Interviewer: How does a binder cover a helical surface where greasy side chains lie among acidic and polar ones? The target is a TPR repeat-containing protein from Nitrososphaerota: MLAEAYECVEEGDFHDAISLYDLVLKREPSNIGALIDKGVTLQNMGRIKLAVRTYDKALLLSPQNIDALLNKGTALHSAQKYDEAMECYDAVLKVDKKCAMALAYKGLSLGETGKLQDALKHFKKALSIDKEFDLASISKDIAKDLLKSINQNKIKTQ

The starting minibinder has 65 residues: MIEKVIKKFKKLSKFSSDEEKYRLLLRLLADLSTFISGFPFPSRPSKETIKEYVEEIKKLYEEFR

A model of the two together, with the target as the first chain:
């Protein structure tokens, strides 16, 4: 059933994939992997609220699961719930203070809330942990250019 | 998937301000974070696929500058 669900996801048959995940979960209600995979599929369908509830079911079973927390955070960020997303990333960092992915993702949420200096600090910290983290590296460069562009506009309008 | 996002970026960015272009690029990286957060199995994109997506976003950034 899981292999069939994954095939459905690859083919874009998301409703069929969800039905197969639900059959797995009927037999194995505590299958955290199936819960997370269902949540990601729902997120890809744009069903963000249901995805978050599904990740929360996984987190009830495993409160410190980093994959569930990261995926919940990205779902909340995509719904423009940046503070709630950062709570997820902070929960990851409580479990693993050197999670470069959580630092970079928090930086992306900070950028959306206009806290670009804090975003830069987080991208730089992610790079200090993983110097080859390309996402963090390009995010840092873009955030620097964005900050420069904002500051140049402030000078013009002052 | 990434190809559609790149097409949308190029269409929207043609008349966007520098600030709007930079914000859109950061949003593309946030969208990619779903793939990089790493599906536990087997929906996880390969490391090579993730690298290709980041390189495409990097190319967009360099074309803009």
């Amino acid at each position: 059933m899981l292999a069939e669900a994954y095939e459905c996801v690859e083919e874009g048959d998301f409703h069929d994939a969800i039905s197969l995940y639900d059959l797995v979960l009927k037999r194995e209600p505590s299958n955290i992997g199936a819960l997370i995979d269902k949540g990601v599929t729902l997120q890809n369908m744009g069903r963000i609220k249901l995805a978050v509830r599904t990740y929360d079911k996984a987190l009830l079973l495993s409160p410190q699961n980093i994959d569930a927390l990261l995926n919940k955070g990205t779902a909340l960020h995509s719904a423009q719930k940046y503070d709630e997303a950062m709570e997820c990333y902070d929960a990851v960092l409580k479990v693993d203070k050197k999670c470069a992915m959580a630092l970079a993702y928090k930086g992306l949420s900070l950028g959306e809330t206009g806290k670009l200096q804090d975003a830069l600090k987080h991208f730089k910290k992610a790079l200090s942990i993983d110097k080859e983290f390309d996402l963090a590296s390009i995010s840092k460069d873009i955030a620097k250019d964005l900050l420069k562009s904002i500051n140049q506009n402030k000078i013009k309008t002052q | 998937m990434i190809e559609k996002v790149i097409k949308k970026f190029k269409k929207l960015s043609k008349f966007s301000s520098d600030e709007e272009k930079y914000r859109l690029l950061l949003r593309l990286l946030a969208d990619l974070s779903t793939f990089i957060s790493g599906f536990p199995f087997p929906s996880r994109p390969s490391k090579e696929t993730i690298k290709e997506y980041v390189e495409e976003i990097k190319k967009l950034y360099e074309e803009f500058r």

Designer: Every structure here is a computed model, and every outcome is a prediction drawn from those models.

Interviewer: Take D18K, R27K and S33A, in binder helix 2. Asp18 grazes target Ser149, Arg27 forms a salt bridge with target Glu112, and Ser33 rests against target Tyr105. What's the predicted effect on binding?

Designer: Positive, so this becomes the parent sequence. Lys18 has no stable partner, Lys27 keeps the bridge, and Ala33 keeps the packing and backbone hydrogen bond to Tyr105. The serine hydroxyl seems dispensable, though no single change can take credit.

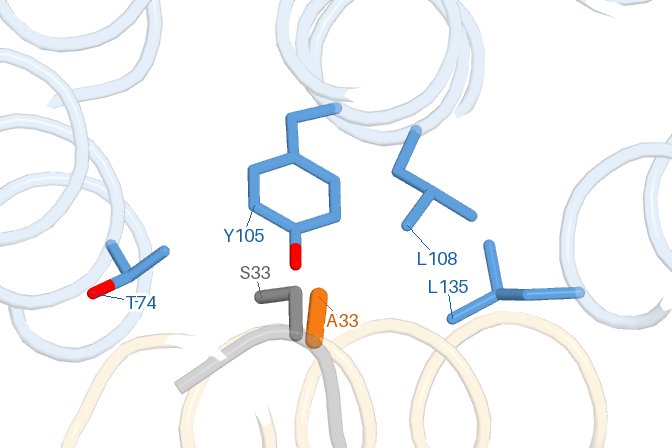
S33A, with the old side chain gray, the new one orange, and target residues including Tyr105 and Leu135 blue. Only one of the repeated predictions is pictured each time, with dashes for its possible hydrogen bonds; the text goes by what most predictions agree on, which may be fewer bonds.

Interviewer: L25M, K27M and A33N change residues touching target Ile142, Glu112 and Tyr105, respectively. Is this predicted to be the better binder?

Designer: No, predicted worse, so the parent sequence stays. Met25 still meets Ile142 and Asn33 hydrogen-bonds to Tyr105, but uncharged Met27 loses the salt bridge, a plausible cost.

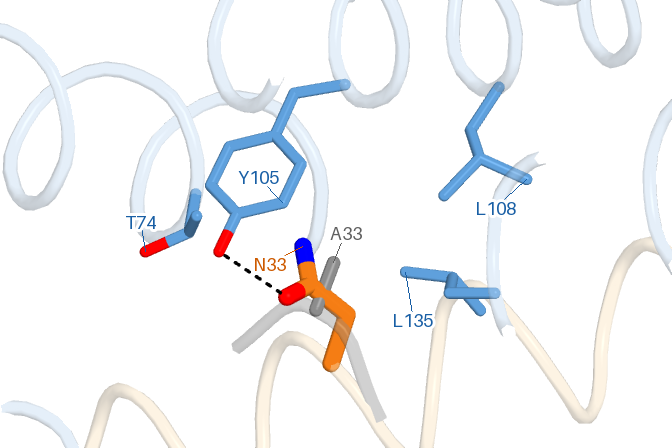
A33N beside target Tyr105 and Leu135.

Interviewer: Ala30 touches target His77, Ile36 grazes target Tyr105 and Leu135, and loop residue Ser43 skims target Tyr6 and Glu10. Are A30I, I36Q and S43M an upgrade?

Designer: No, a predicted downgrade. Ile30 adds target Leu108, Gln36 stays peripheral, and Met43 settles against Tyr6 and Glu10. These contacts don't explain the loss.

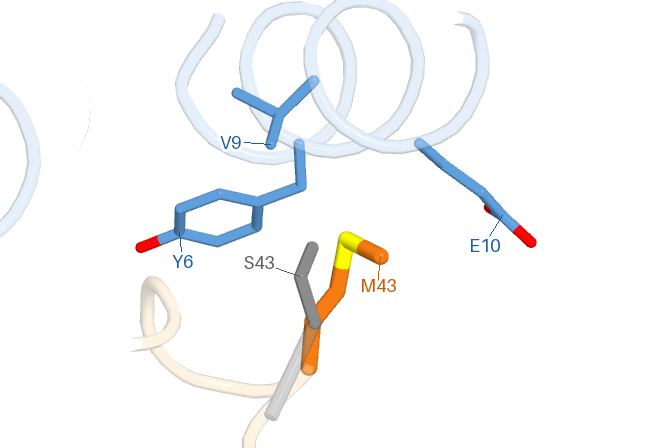
S43M near target Tyr6, Val9 and Glu10.

Interviewer: Evaluate Y22S, K27R and V54I. Tyr22 covers target Ile142, Asp145 and Leu146, Lys27 pairs with target Glu112, and Val54, in helix 3, meets target Asp134.

Designer: No discernible effect on predicted affinity, so none is kept. Ser22 retains only Leu146, Arg27 preserves the bridge, and Ile54 adds target Leu135. Gains may offset losses.

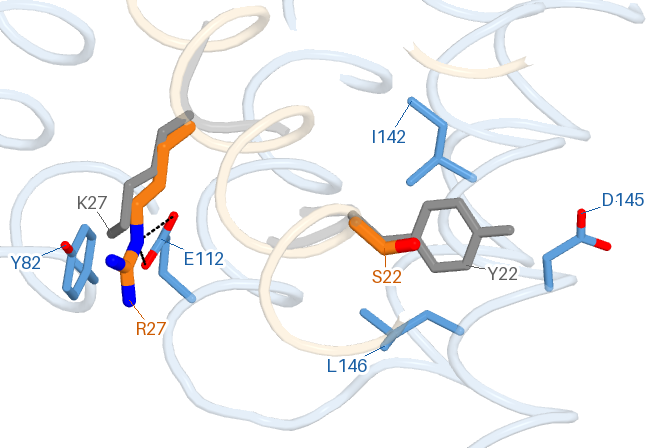
Y22S and K27R with target Glu112, Ile142, Asp145 and Leu146.

Interviewer: What's the effect of L26Y, K27Y and A33W? Leu26 lies against target Ser139 and Ile142, Lys27 against target Glu112, and Ala33 against target Tyr105.

Designer: Strongly negative, by prediction. Tyr26 and Trp33 reach further, both touching target Leu108, but the salt bridge and the hydrogen bond to Tyr105 disappear. The large rings probably disturb how helix 2 sits.

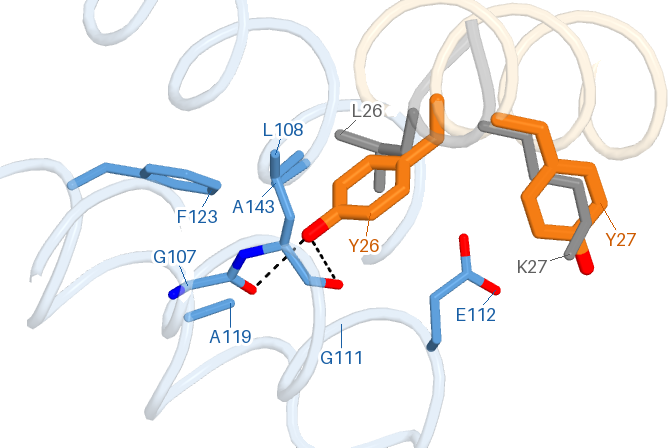
L26Y and K27Y near target Gly107, Leu108 and Glu112.

Interviewer: Tyr22 covers target Ile142, Asp145 and Leu146, Leu29 meets target Ile138 and Ser139, and Gly38's backbone hydrogen-bonds to target Asn44. Do Y22L, L29F and G38Y make a better binder?

Designer: No, predicted far worse. Leu22 keeps those partners, Phe29 spreads toward target Leu108 and Leu135, and Tyr38 trades the hydrogen bond for contact with target Val40. Binder Tyr61 loses Ile138, suggesting the added bulk displaces neighbors.

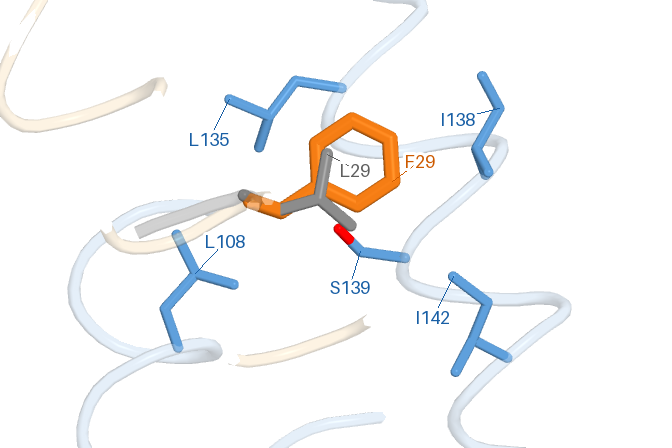
L29F among target Leu108, Leu135, Ile138 and Ile142.

Interviewer: Are T34S, F41I and P42G an upgrade? Thr34 touches target Thr74, Phe41 grazes target Tyr6 and Asp37, and Pro42 leans on Tyr6.

Designer: More of a predicted sidegrade, and not kept. Ser34 hydrogen-bonds to target Gln43, Ile41 skims target Asp67, and Gly42 lets go. The new bond may balance the lost packing.

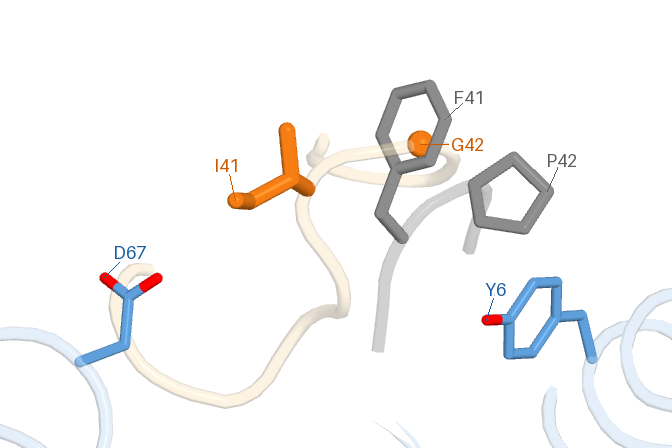
F41I and P42G with target Tyr6 and Asp67.

Interviewer: Evaluate Y22I, G38Y and P40W. Tyr22 spans target Ile142, Asp145 and Leu146, Gly38 bonds to target Asn44, and Pro40 nestles against target Tyr6, Asp37 and Val40.

Designer: Predicted affinity decreases. Ile22 holds only Leu146, Tyr38 again loses the backbone bond, and Trp40 exchanges Asp37 for target Val9 and Thr41. The turn out of helix 2 may prefer compact residues.

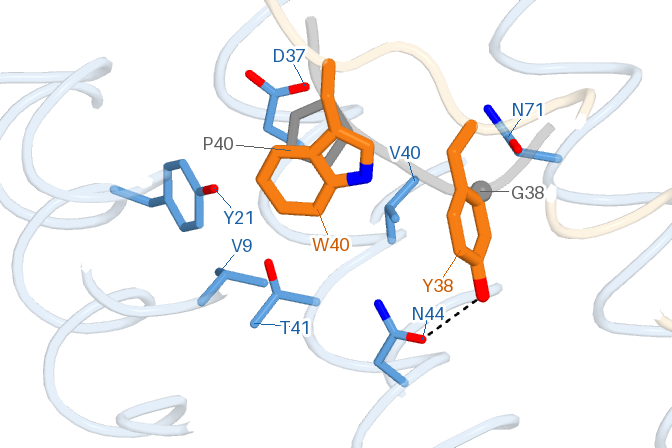
P40W and G38Y near target Val9, Val40, Thr41 and Asn44.

Interviewer: Leu29 touches target Ile138 and Ser139, Phe41 skims target Tyr6 and Asp37, and Arg44 pairs with target Asp67. What's the effect of L29A, F41M and R44P?

Designer: Predicted neutral, so the parent sequence stands. Ala29 makes only glancing contact, Met41 reaches target Glu10, and Pro44 loses the salt bridge. Apparently neither that bridge nor Leu29 is essential.

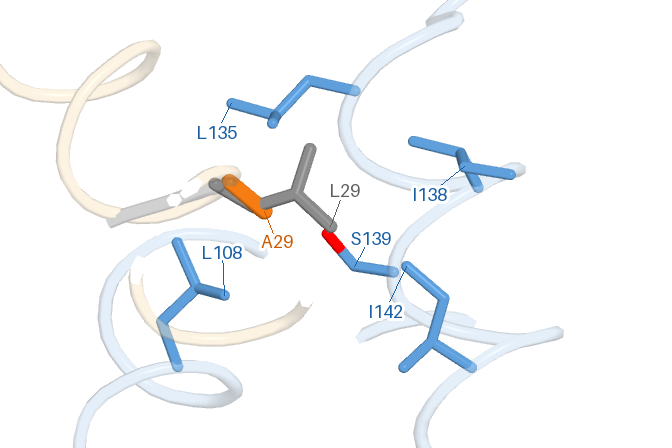
L29A facing target Leu135, Ile138 and Ser139.

Interviewer: Do P40N, K58M and Y61M make a better binder? Pro40 meets target Tyr6, Asp37 and Val40, and Lys58 meets target Ile138. Tyr61 covers target Ile138, Asp141, Ile142 and Asp145, hydrogen-bonding to the last.

Designer: No, predicted worse. Asn40 offers just a backbone hydrogen bond to Asp37, Met58 keeps Ile138, and Met61 holds only Asp141 and Ile142. Losing both rings likely thins the packing.

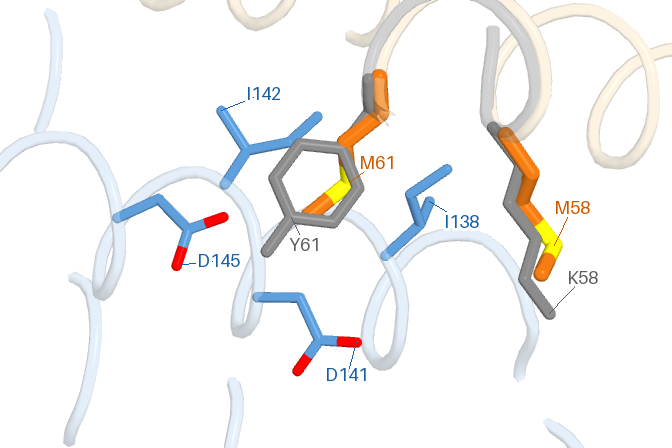
Y61M and K58M with target Ile138, Asp141, Ile142 and Asp145.

Interviewer: Are E19A, F39D and Y61Q an upgrade? Glu19 lies along target Leu146 and Ile150, Phe39 grazes target Val40 and Asn44, and Tyr61 covers the patch just described.

Designer: No, a predicted downgrade. Ala19 trades packing for a backbone bond to target Ser149. Gln61 still bonds to target Asp145 but covers less, and Asp39 approaches target Asp67, where like charges probably repel.

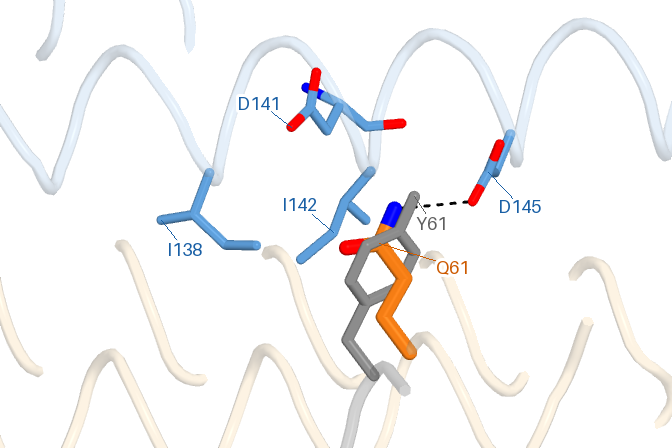
Y61Q beside target Asp141, Ile142 and Asp145.

Interviewer: Evaluate E19L, Y22V and A33L. Glu19 and Tyr22 share target Leu146, while Ala33 sits on target Tyr105.

Designer: Predicted affinity decreases sharply. Leu19 only brushes the surface and Val22 keeps just Leu146. Leu33 adds target Thr74 and Leu108 but loses the backbone bond, and binder Lys27 loses its bridge. Leu33 may wedge the helix away.

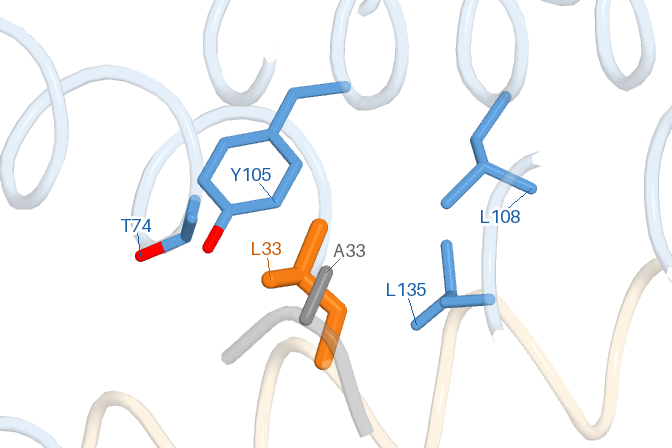
A33L among target Thr74, Tyr105 and Leu108.

Interviewer: What's the effect of F41V, K58R and Y61F? Phe41 skims target Tyr6 and Asp37, Lys58 touches target Ile138, and Tyr61 hydrogen-bonds to target Asp145.

Designer: Predicted positive, making this the parent sequence. Val41 has no lasting contact, Arg58 adds a salt bridge to target Asp141, and Phe61 lies against target Asp141, Ile142 and Asp145. The new charge pair plausibly helps, and the ring seems sufficient without its hydroxyl.

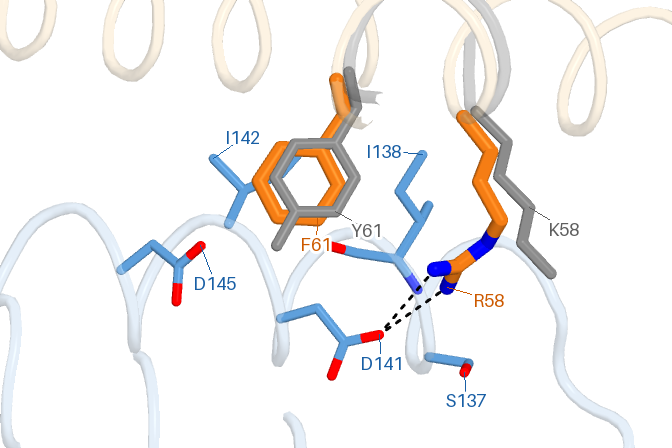
Y61F and K58R with target Ile138, Asp141, Ile142 and Asp145.

Interviewer: Do E19F, L29T and R58F make a better binder? Glu19 touches target Leu146 and Ile150, Leu29 meets target Ile138 and Ser139, and Arg58 pairs with target Asp141.

Designer: No, predicted far worse. Phe19 keeps both partners, but Thr29 makes only faint contact, and Phe58 retains just Ile138. Binder Lys27 also leaves target Glu112, so lost charge pairing is a likely contributor.

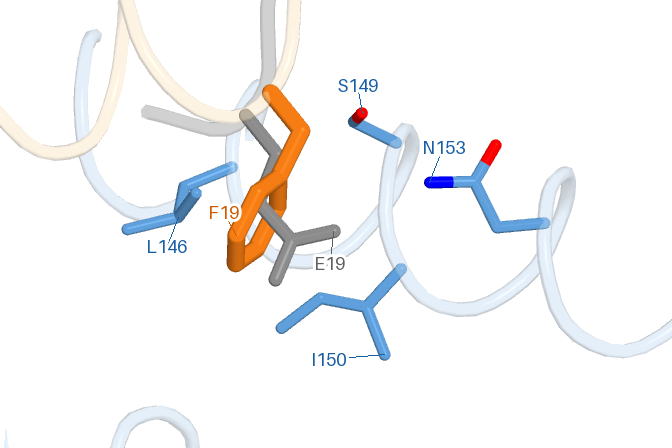
E19F near target Leu146 and Ile150.

Interviewer: Are F9Y, L12A and F39Y an upgrade? Phe9 and Leu12, in helix 1, have no regular target partner, while Phe39 now touches target Val9.

Designer: No, a predicted sidegrade, and not kept. Tyr9 and Ala12 stay off the interface, and Tyr39 merely grazes target Val40. These side chains probably contribute little there.

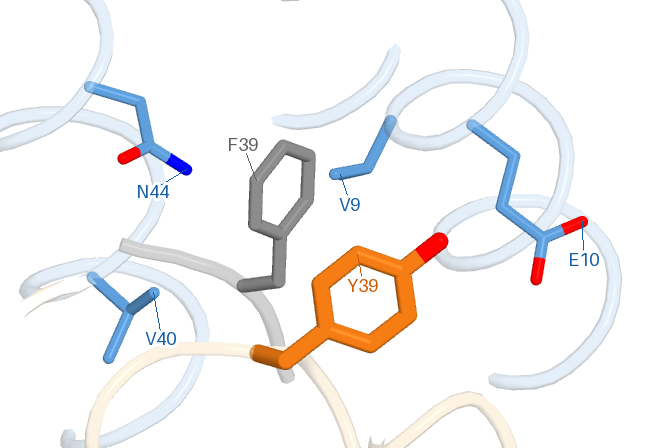
F39Y with target Val9 and Val40.

Interviewer: Evaluate P42K, I57E and R65K. Pro42 leans on target Tyr6, Ile57 on target Ile138, and Arg65 pairs with target Asp145.

Designer: Predicted affinity decreases. Lys42 loses contact, while Glu57 and Lys65 hardly reach their partners. A carboxylate probably suits greasy Ile138 poorly, and the lost bridge may add to the cost.

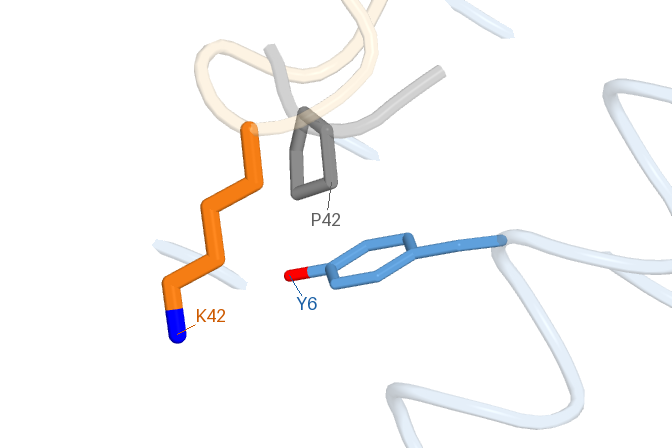
P42K beside target Tyr6.

Interviewer: Which design comes out best overall?

Designer: The one carrying D18K, R27K, S33A, F41V, K58R and Y61F, predicted to bind better than the start: MIEKVIKKFKKLSKFSSKEEKYRLLLKLLADLATFISGFPVPSRPSKETIKEYVEEIRKLFEEFR

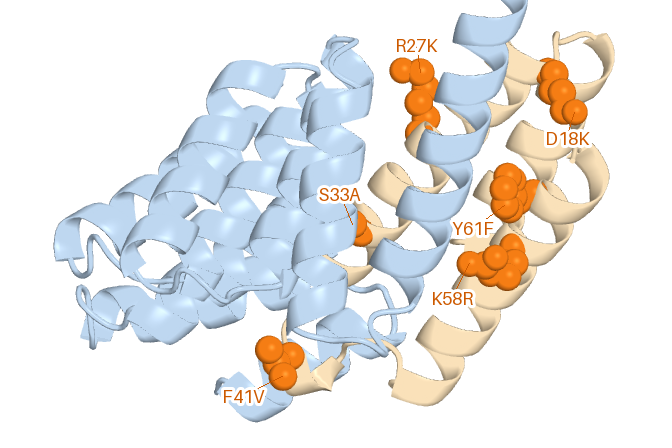
The final complex, with the target pale blue, the binder pale orange, and side chains that differ from the start as orange spheres.

Interviewer: What does this target want from a binder?

Designer: The changes come in groups, so each preference is an inference. The predictions favor hydrophobic cover for target Ile138, Ile142 and Leu146, supplied by binder Tyr22, Leu25, Leu26, Leu29, Ile57 and an aromatic ring at 61, although designs with Ser22 or Ala29 hold level. Around that patch, they favor positive binder residues at 27, 58 and 65, facing target Glu112, Asp141 and Asp145.

They also favor small binder residues at 30, 33 and 38, and proline at 40. They argue against bulky groups at those positions, acids at binder 39 or 57, and giving up the salt bridges around the patch for extra hydrophobic surface.